Scientist: The target is polyprenyl synthetase from Xanthomonadaceae: MDIEALLGAALREAGYGQDAIGSAMPRILRILEAEDVRIEMGRDLSRKEREYVRLQLELGLSVREVVAGLKSR

The starting nanobody, numbered sequentially rather than by an antibody scheme, is: QWQLVESGGGLVQAGGSLRLSCTASGRIGSPDILGWYRQTAGNEREWVAFILFGDLTLYADSVKGRFTISRDNAKNTVYLQMNSLKPEDTAVYYCARLSRGVGTTTVDDYWGQGTPVTVSS

Predicted structure:
């Protein structure tokens, strides 16, 4: 099954309308992507690194691109 | 190997409380979504609650304000605190682990055996 479809169905059952789901879904997916970055780095991230990750994901960079940026520093 | 074992179900009067537990035999890790579903005879499983890596909880509208999902990573355990129980909460409750690979959108689901909850009027 697809993660966005799974989360969308849950949000509908939680009483969110379609507009609210559209607003919330990108934020939820970024939380999952931030955890993907941490896992790929293989260590805990500092506060500054977590802020970098959040900002880069908000700008639309992929998990792979963010990981590459962290490893190049 | 991953196994999920639920406990805490039973018979309770309307208005009462129960706490369900779900213990994993393996490490509960990110990016898993952990949650609870419930099922009555002849119906599809109904989603109840999700917890994502401890940061975000989501609840079905029918249980908001009455049920609380939480996790204890040291014990590899997810909880569902159910308060103000109603007869319509009667169901078999299933713990679920919804797992995906890093950077993927495909989810594999893993389920416990279920724990029955009966709420009498």
């Amino acid at each position: 099954m697809d993660i966005e479809a799974l989360l969308g169905a849950a949000l509908r059952e939680a009483g969110y309308g379609q507009d609210a789901i559209g607003s919330a879904m990108p934020r939820i997916l970024r939380i999952l992507e931030a955890e993907d970055v941490r896992i790929e780095m293989g260590r805990d991230l500092s506060r500054k690194e977590r802020e970098y990750v959040r900002l880069q994901l908000e700008l639309g960079l992929s998990v792979r691109e963010v990981v590459a940026g962290l490893k190049s520093r | 190997q991953w196994q999920l074992v639920e406990s805490g179900g039973g018979l309770v009067q309307a208005g009462g409380s129960l706490r369900l537990s779900c213990t994993a035999s393996g490490r509960i890790g990110s990016p898993d979504i952990l949650g609870w579903y419930r099922q009555t005879a002849g119906n599809e499983r109904e989603w109840v609650a999700f917890i994502l890596f401890g940061d975000l909880t989501l609840y079905a509208d029918s249980v908001k304000g009455r049920f609380t999902i939480s996790r204890d990573n040291a014990k590899n355990t997810v909880y569902l605190q159910m308060n103000s129980l109603k007869p319509e909460d009667t169901a078999v409750y299933y713990c679920a682990r919804l797992s995906r690979g890093v950077g993927t959108t495909t989810v594999d689901d893993y389920w416990g055996q279920g724990t029955p909850v009966t709420v009498s009027s």

All structures and binding outcomes here come from computation, not experiment.

What does Ser30Trp in CDR1 with Gly103His in CDR3 do?

Colleague: Predicted affinity is far lower. In the starting design, which remains the incumbent, Ser30 rests against target Glu35 and Ile39, and the Gly103 backbone hydrogen-bonds to target Asp36. The candidate has no reliable pose, perhaps because rings crowd sites suited to small residues.

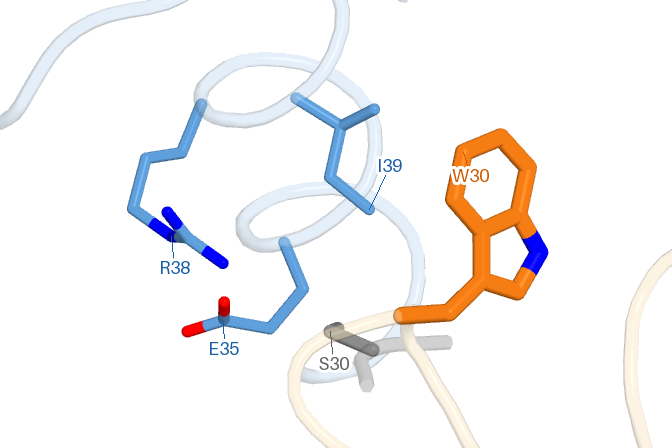
Ser30Trp overlaid on the earlier pose near target Glu35, Arg38 and Ile39, with the old side chain gray, the new orange and target residues blue. Dashes in these pictures mark polar contacts in a single prediction; a bond that most other predictions lack is treated as absent in the text.

Scientist: What about Leu52Asp and Tyr59Arg in CDR2?

Colleague: They are predicted to impair binding severely. Leu52 meets target Leu32, while Tyr59 only grazes target Ala14. The new contacts are uncertain, but pressing a carboxylate against a hydrophobic helix face is probably costly.

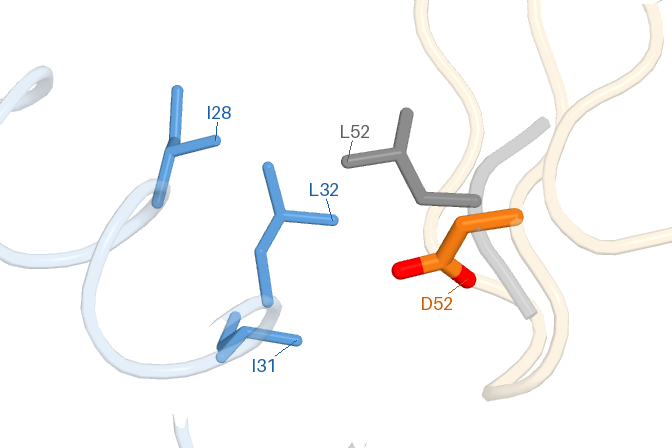
Leu52Asp on the earlier pose, beside target Ile28, Ile31 and Leu32.

Scientist: And Arg100Asp with Val102Thr in CDR3?

Colleague: Computed binding goes down. Arg100 forms a salt bridge with target Asp36, and Val102 lies against target Asp36 and Ile39. No dependable pose emerges, though reversing the charge plausibly turns attraction into repulsion.

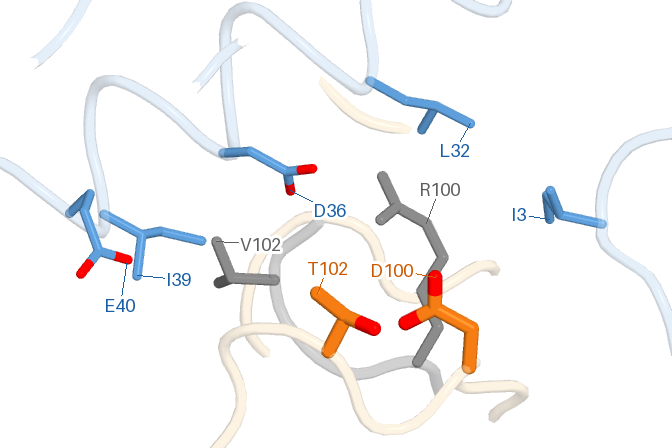
Arg100Asp and Val102Thr on the earlier pose, near target Asp36, Ile39 and Glu40.

Scientist: How do Phe50Tyr and Tyr59Phe in CDR2 fare?

Colleague: They are predicted to be tolerated, with no real gain, so the incumbent stays. One ring gains a hydroxyl and the other loses one, yet Tyr50 still covers target Leu6 and Ala10, and Phe59 still brushes target Ala14.

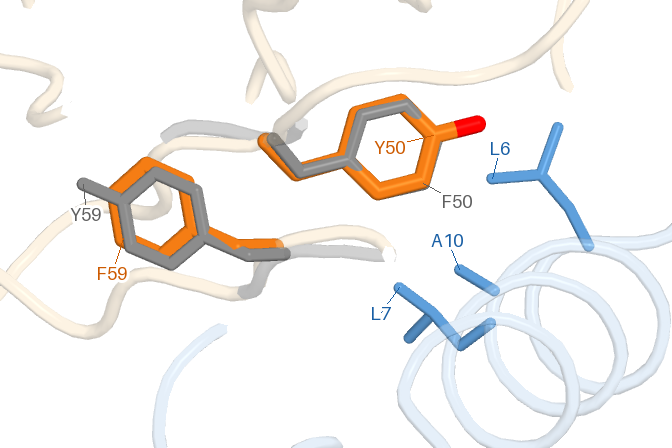
Phe50Tyr and Tyr59Phe with target Leu6, Leu7 and Ala10.

Scientist: What of Phe53Met in CDR2 with Thr105Phe in CDR3?

Colleague: The pair is predicted to weaken binding greatly. Phe53 leans on target Glu35, while Thr105 touches target Ile3 and pairs with it backbone to backbone. The candidate cannot be placed reliably, so contacts don't reveal which mutation is responsible.

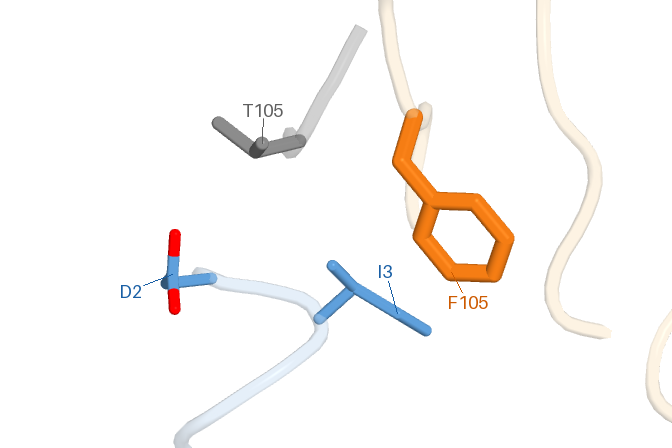
Thr105Phe on the earlier pose, beside target Asp2 and Ile3.

Scientist: And Phe53Leu with Val102Gln?

Colleague: Predicted affinity falls sharply. The binder gives up a ring against target Glu35 and a compact nonpolar group against target Asp36 and Ile39. Either loss of fit could matter, but there is no trustworthy pose to consult.

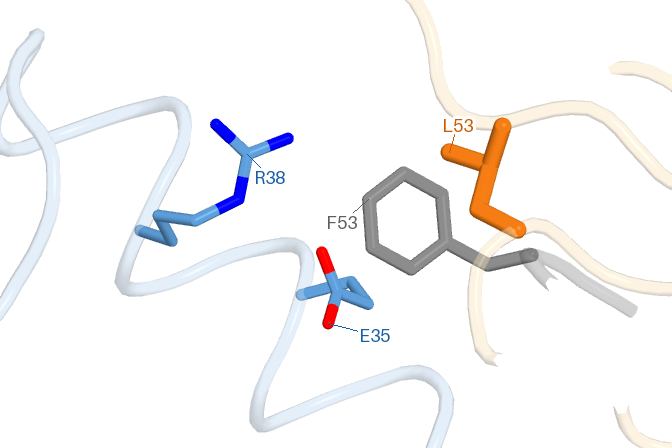
Phe53Leu on the earlier pose, near target Glu35 and Arg38.

Scientist: What happens with Ser30Asn and Gly103Glu?

Colleague: They are predicted to be very damaging. Both enlarge small residues, Ser30 by target Glu35 and Ile39 and Gly103 by target Asp36. The new arrangement is unresolved, though glutamate may add charge repulsion to crowding.

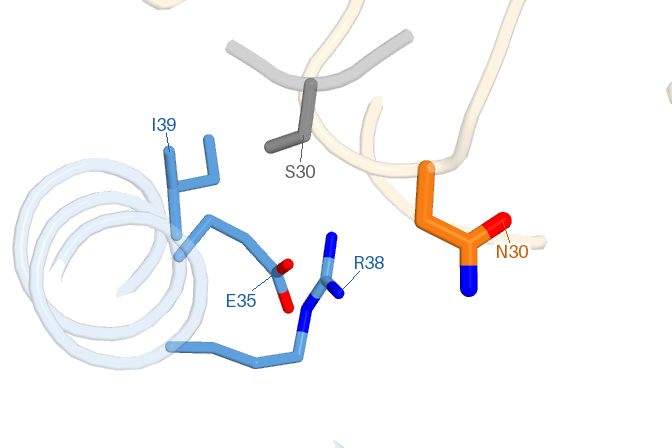
Ser30Asn on the earlier pose, near target Glu35, Arg38 and Ile39.

Scientist: How about Gly29Ser in CDR1 with Leu98His in CDR3?

Colleague: This candidate is predicted to improve binding and becomes the incumbent. Binder position 29 makes no lasting target contact before or after, and the more polar His98 sits against target Leu6 just as leucine does. The contacts don't explain the gain.

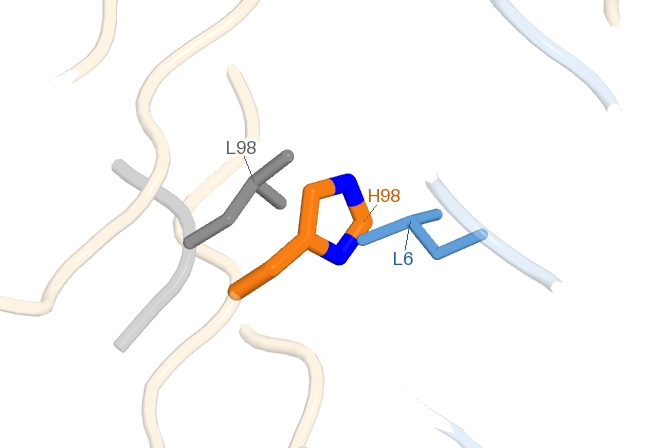
Leu98His beside target Leu6.

Scientist: And Pro31Ile in CDR1 with Val107Leu in CDR3?

Colleague: Computed binding goes up, and both mutations carry forward. Binder position 31 shifts its contact from target Ile39 to Glu35. Leu107 keeps the backbone hydrogen bond to target Met1, but lies against target Asp2, Ile3 and Leu6, where valine meets Met1 and Ile3. Binder Leu56 also reaches target Ile28. The longer leucine may fit the start of the helix better, though its share isn't isolated.

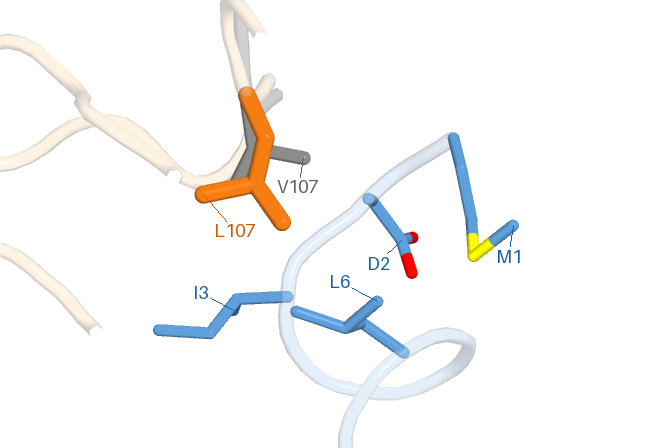
Val107Leu with target Met1, Asp2, Ile3 and Leu6.

Scientist: What do Tyr59Phe and Leu107Gly do?

Colleague: Predicted affinity is much lower. Gly107 retains neither leucine's packing nor its backbone bond to target Met1, and Phe59 loses a faint touch on target Ala14. Binder Val102 also leaves target Ile39 and Glu40, and Thr105 stops packing against target Ile3. Since Tyr59Phe is tolerated in an earlier pairing, the flexible glycine is the likelier cause, perhaps by loosening CDR3.

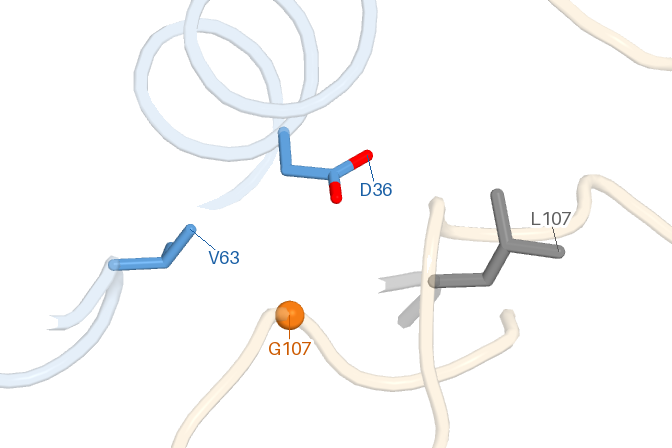
Leu107Gly with the old binder overlaid on the new pose, showing target Asp36 and Val63.

Scientist: What about Arg100Ile with Gly103Arg?

Colleague: Computed binding drops steeply. In the incumbent, Arg100 touches target Ile3 and bridges to target Asp36, which also bonds to the Gly103 backbone. The candidate has no convincing pose, suggesting that an arginine further along the loop cannot replace that arrangement.

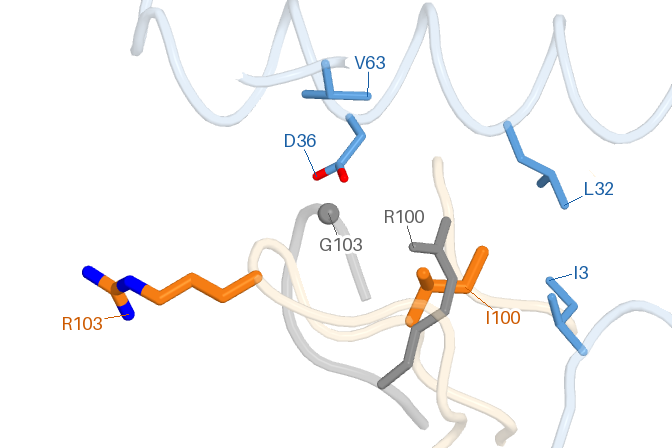
Arg100Ile and Gly103Arg with target Ile3, Leu32, Asp36 and Val63.

Scientist: And Ile33Trp in CDR1 with Leu52Val?

Colleague: They are predicted to impair binding heavily. Ile33 contacts target Ile3, Leu6 and Leu7, whereas tryptophan misses Leu6. Leu52 spans target Leu7 and Leu32, while the shorter valine hardly reaches Leu32. Binder Leu56 loses target Ile28 too. Gains elsewhere, including a hydrogen bond from Ser30 to target Arg38, apparently don't offset the poorer hydrophobic fit.

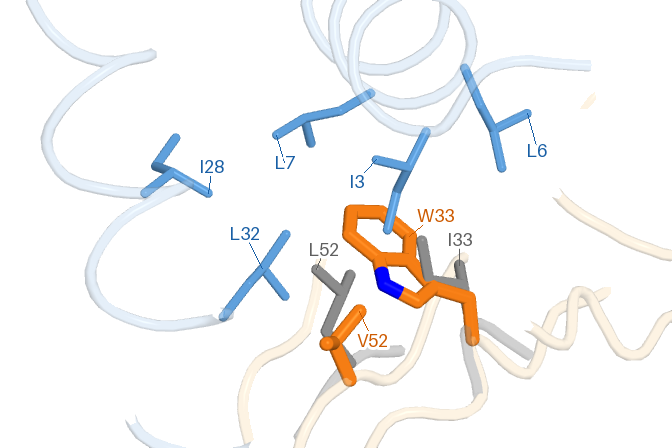
Ile33Trp and Leu52Val among target Ile3, Leu6, Leu7, Ile28 and Leu32.

Scientist: How do Ile31Val and Ile33Met compare?

Colleague: Predicted affinity is lower. Val31 keeps target Glu35 and adds Ile39, and Met33 retains isoleucine's partners, so local contacts offer little explanation. The cost may lie elsewhere, as binder Phe53 moves from target Glu35 to Leu32 and binder Leu56 leaves target Ile28.

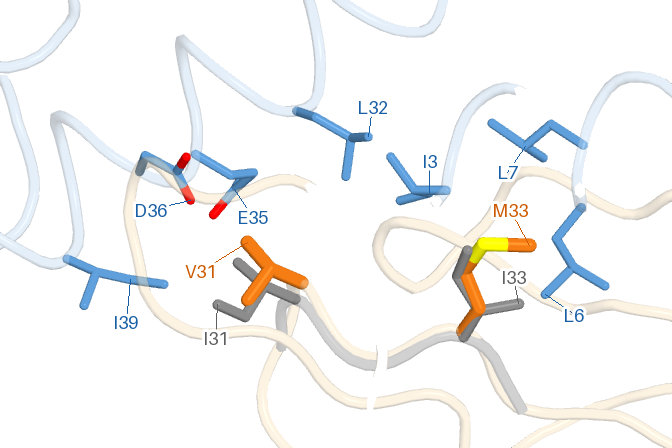
Ile33Met and Ile31Val with target Ile3, Leu6, Leu7, Glu35 and Ile39.

Scientist: What of Arg100Asp with Val102Ile?

Colleague: That is predicted to weaken binding drastically. It removes the salt bridge to target Asp36 and enlarges a valine nestled against target Asp36, Ile39 and Glu40. The pose is uncertain, but every candidate lacking Arg100 loses ground, which points toward its positive charge.

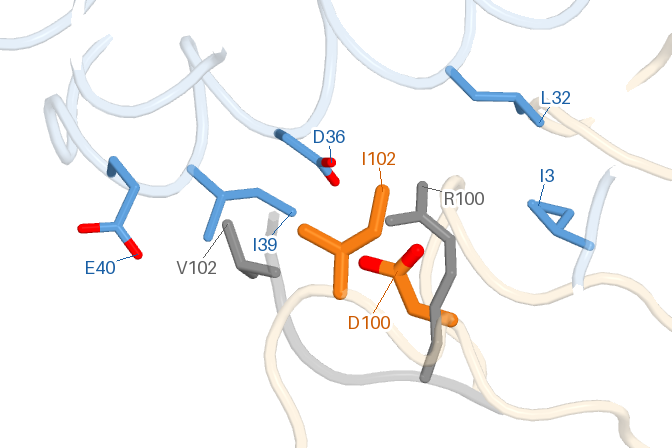
Arg100Asp and Val102Ile on the earlier pose, near target Asp36, Ile39 and Glu40.

Scientist: And Leu52Trp with Leu107Glu?

Colleague: Computed binding goes far down. Leu52 normally fits against target Leu7 and Leu32, and Leu107 against target Asp2, Ile3 and Leu6. Without a credible pose, I can only infer that tryptophan is too bulky, or that glutamate suits neither acidic nor oily neighbors.

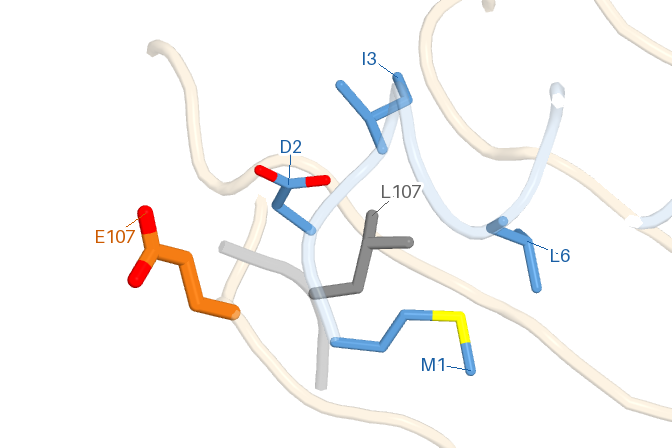
Leu107Glu on the earlier pose, beside target Met1, Asp2, Ile3 and Leu6.

Scientist: What happens with Phe50Trp and Phe53Tyr?

Colleague: They are predicted to be highly damaging. Trp50 keeps target Leu6, Leu7 and Ala10, while Tyr53 keeps target Ile31 and Glu35 and adds a hydrogen bond to the latter. However, binder Ile33 and Leu52 both lose target Leu7. Larger rings may disturb neighboring packing by more than new hydrogen bonds repay.

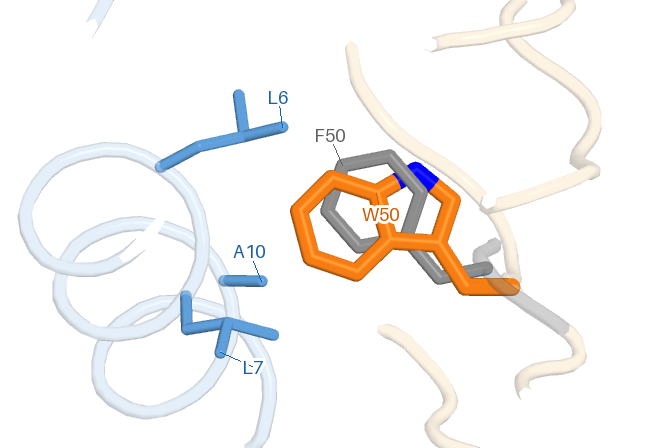
Phe50Trp with target Leu6, Leu7 and Ala10.

Scientist: How about Phe50Leu with Gly103Ala?

Colleague: Predicted affinity is about unchanged, and the incumbent stays. Leu50 holds target Leu6 but not Leu7 or Ala10, and binder Ile33 and Thr105 lose some packing. Ala103 preserves the backbone bond to target Asp36 and adds contact with target Val63. A methyl group seems to fit there, though opposing effects could be cancelling.

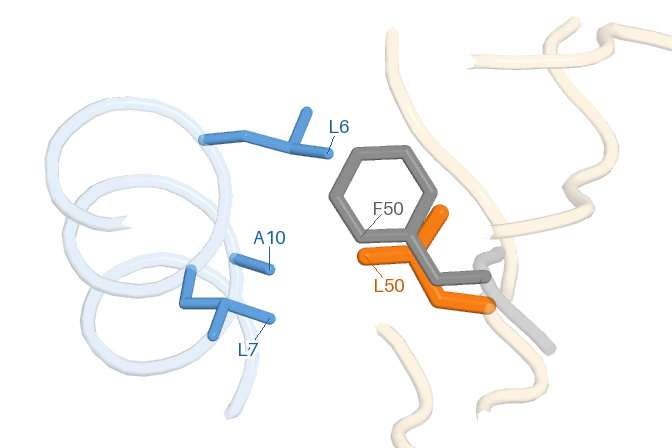
Phe50Leu with target Leu6, Leu7 and Ala10.

Scientist: And Ser30Gly with His98Leu?

Colleague: The pair is predicted to impair binding greatly. The incumbent's Ser30 touches and hydrogen-bonds to target Glu35, whereas glycine makes no stable contact. Leu98 keeps target Leu6 and adds Met1, but binder Leu56 loses target Ile28 and Arg100 loses target Ile3. Both the missing hydroxyl and the return to leucine may contribute.

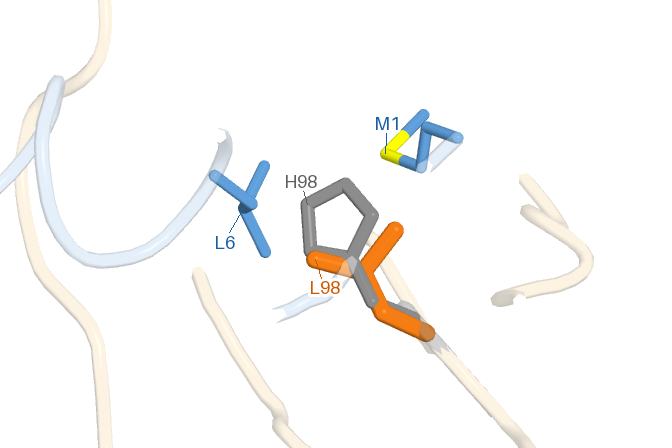
His98Leu beside target Met1 and Leu6.

Scientist: What do Ile33Val and Thr105Trp do?

Colleague: They are predicted to strengthen binding, and both are kept. Trp105 preserves threonine's backbone bond and packing with target Ile3 while extending to target Leu29, Leu32 and Glu33. The smaller Val33 keeps target Ile3 and Leu6 but gives up Leu7, and binder Arg100 loses target Ile3. The broad indole spanning two helical segments plausibly drives the gain, though neither mutation appears alone.

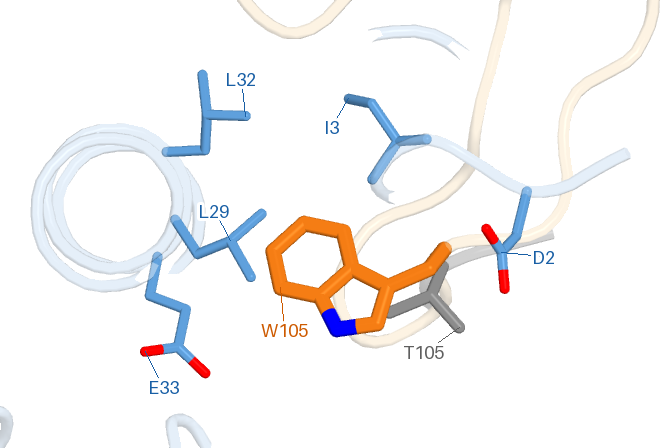
Thr105Trp with target Asp2, Ile3, Leu29, Leu32 and Glu33.

Scientist: Which candidate ranks highest overall?

Colleague: This incumbent, whose predicted affinity is far higher than the starting design's. It carries Gly29Ser, Pro31Ile, Ile33Val, Leu98His, Thr105Trp and Val107Leu: QWQLVESGGGLVQAGGSLRLSCTASGRISSIDVLGWYRQTAGNEREWVAFILFGDLTLYADSVKGRFTISRDNAKNTVYLQMNSLKPEDTAVYYCARHSRGVGTWTLDDYWGQGTPVTVSS

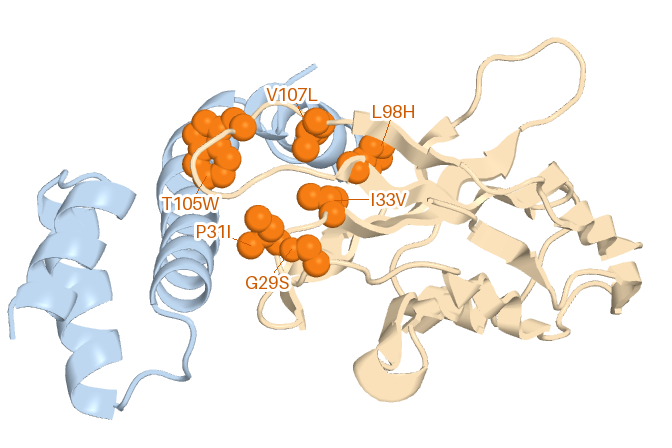
The whole final complex, with the target pale blue, the binder pale orange and side chains that differ from the start as orange spheres.

Scientist: So what does this target want from a binder?

Colleague: The predictions favor well-sized hydrophobic side chains over the target's helical patch of Ile3, Leu6, Leu7 and Leu32. The binder supplies Val33, Phe50, Leu52, Trp105 and Leu107, with the last two also bonding through their backbones to target Ile3 and Met1. Binder His98 adjoins target Leu6, Leu56 and Leu58 cover target Ile28 and Leu11, and framework Trp47, Asp61 and Lys64 hold the stretch around target Glu13 and Ala14.

Near target Glu35, they favor a small hydrogen-bonding Ser30 alongside nonpolar Ile31 and Phe53 on the binder. Near target Asp36, they favor a positive Arg100, a compact Val102, and glycine or alanine at binder position 103.

They disfavor candidates with acids at binder positions 52, 100, 103 or 107, bulk at 30 or 103, tryptophan at 33, 50 or 52, or glycine at 30 or 107. Because the mutations come in pairs, each single-position preference remains an inference.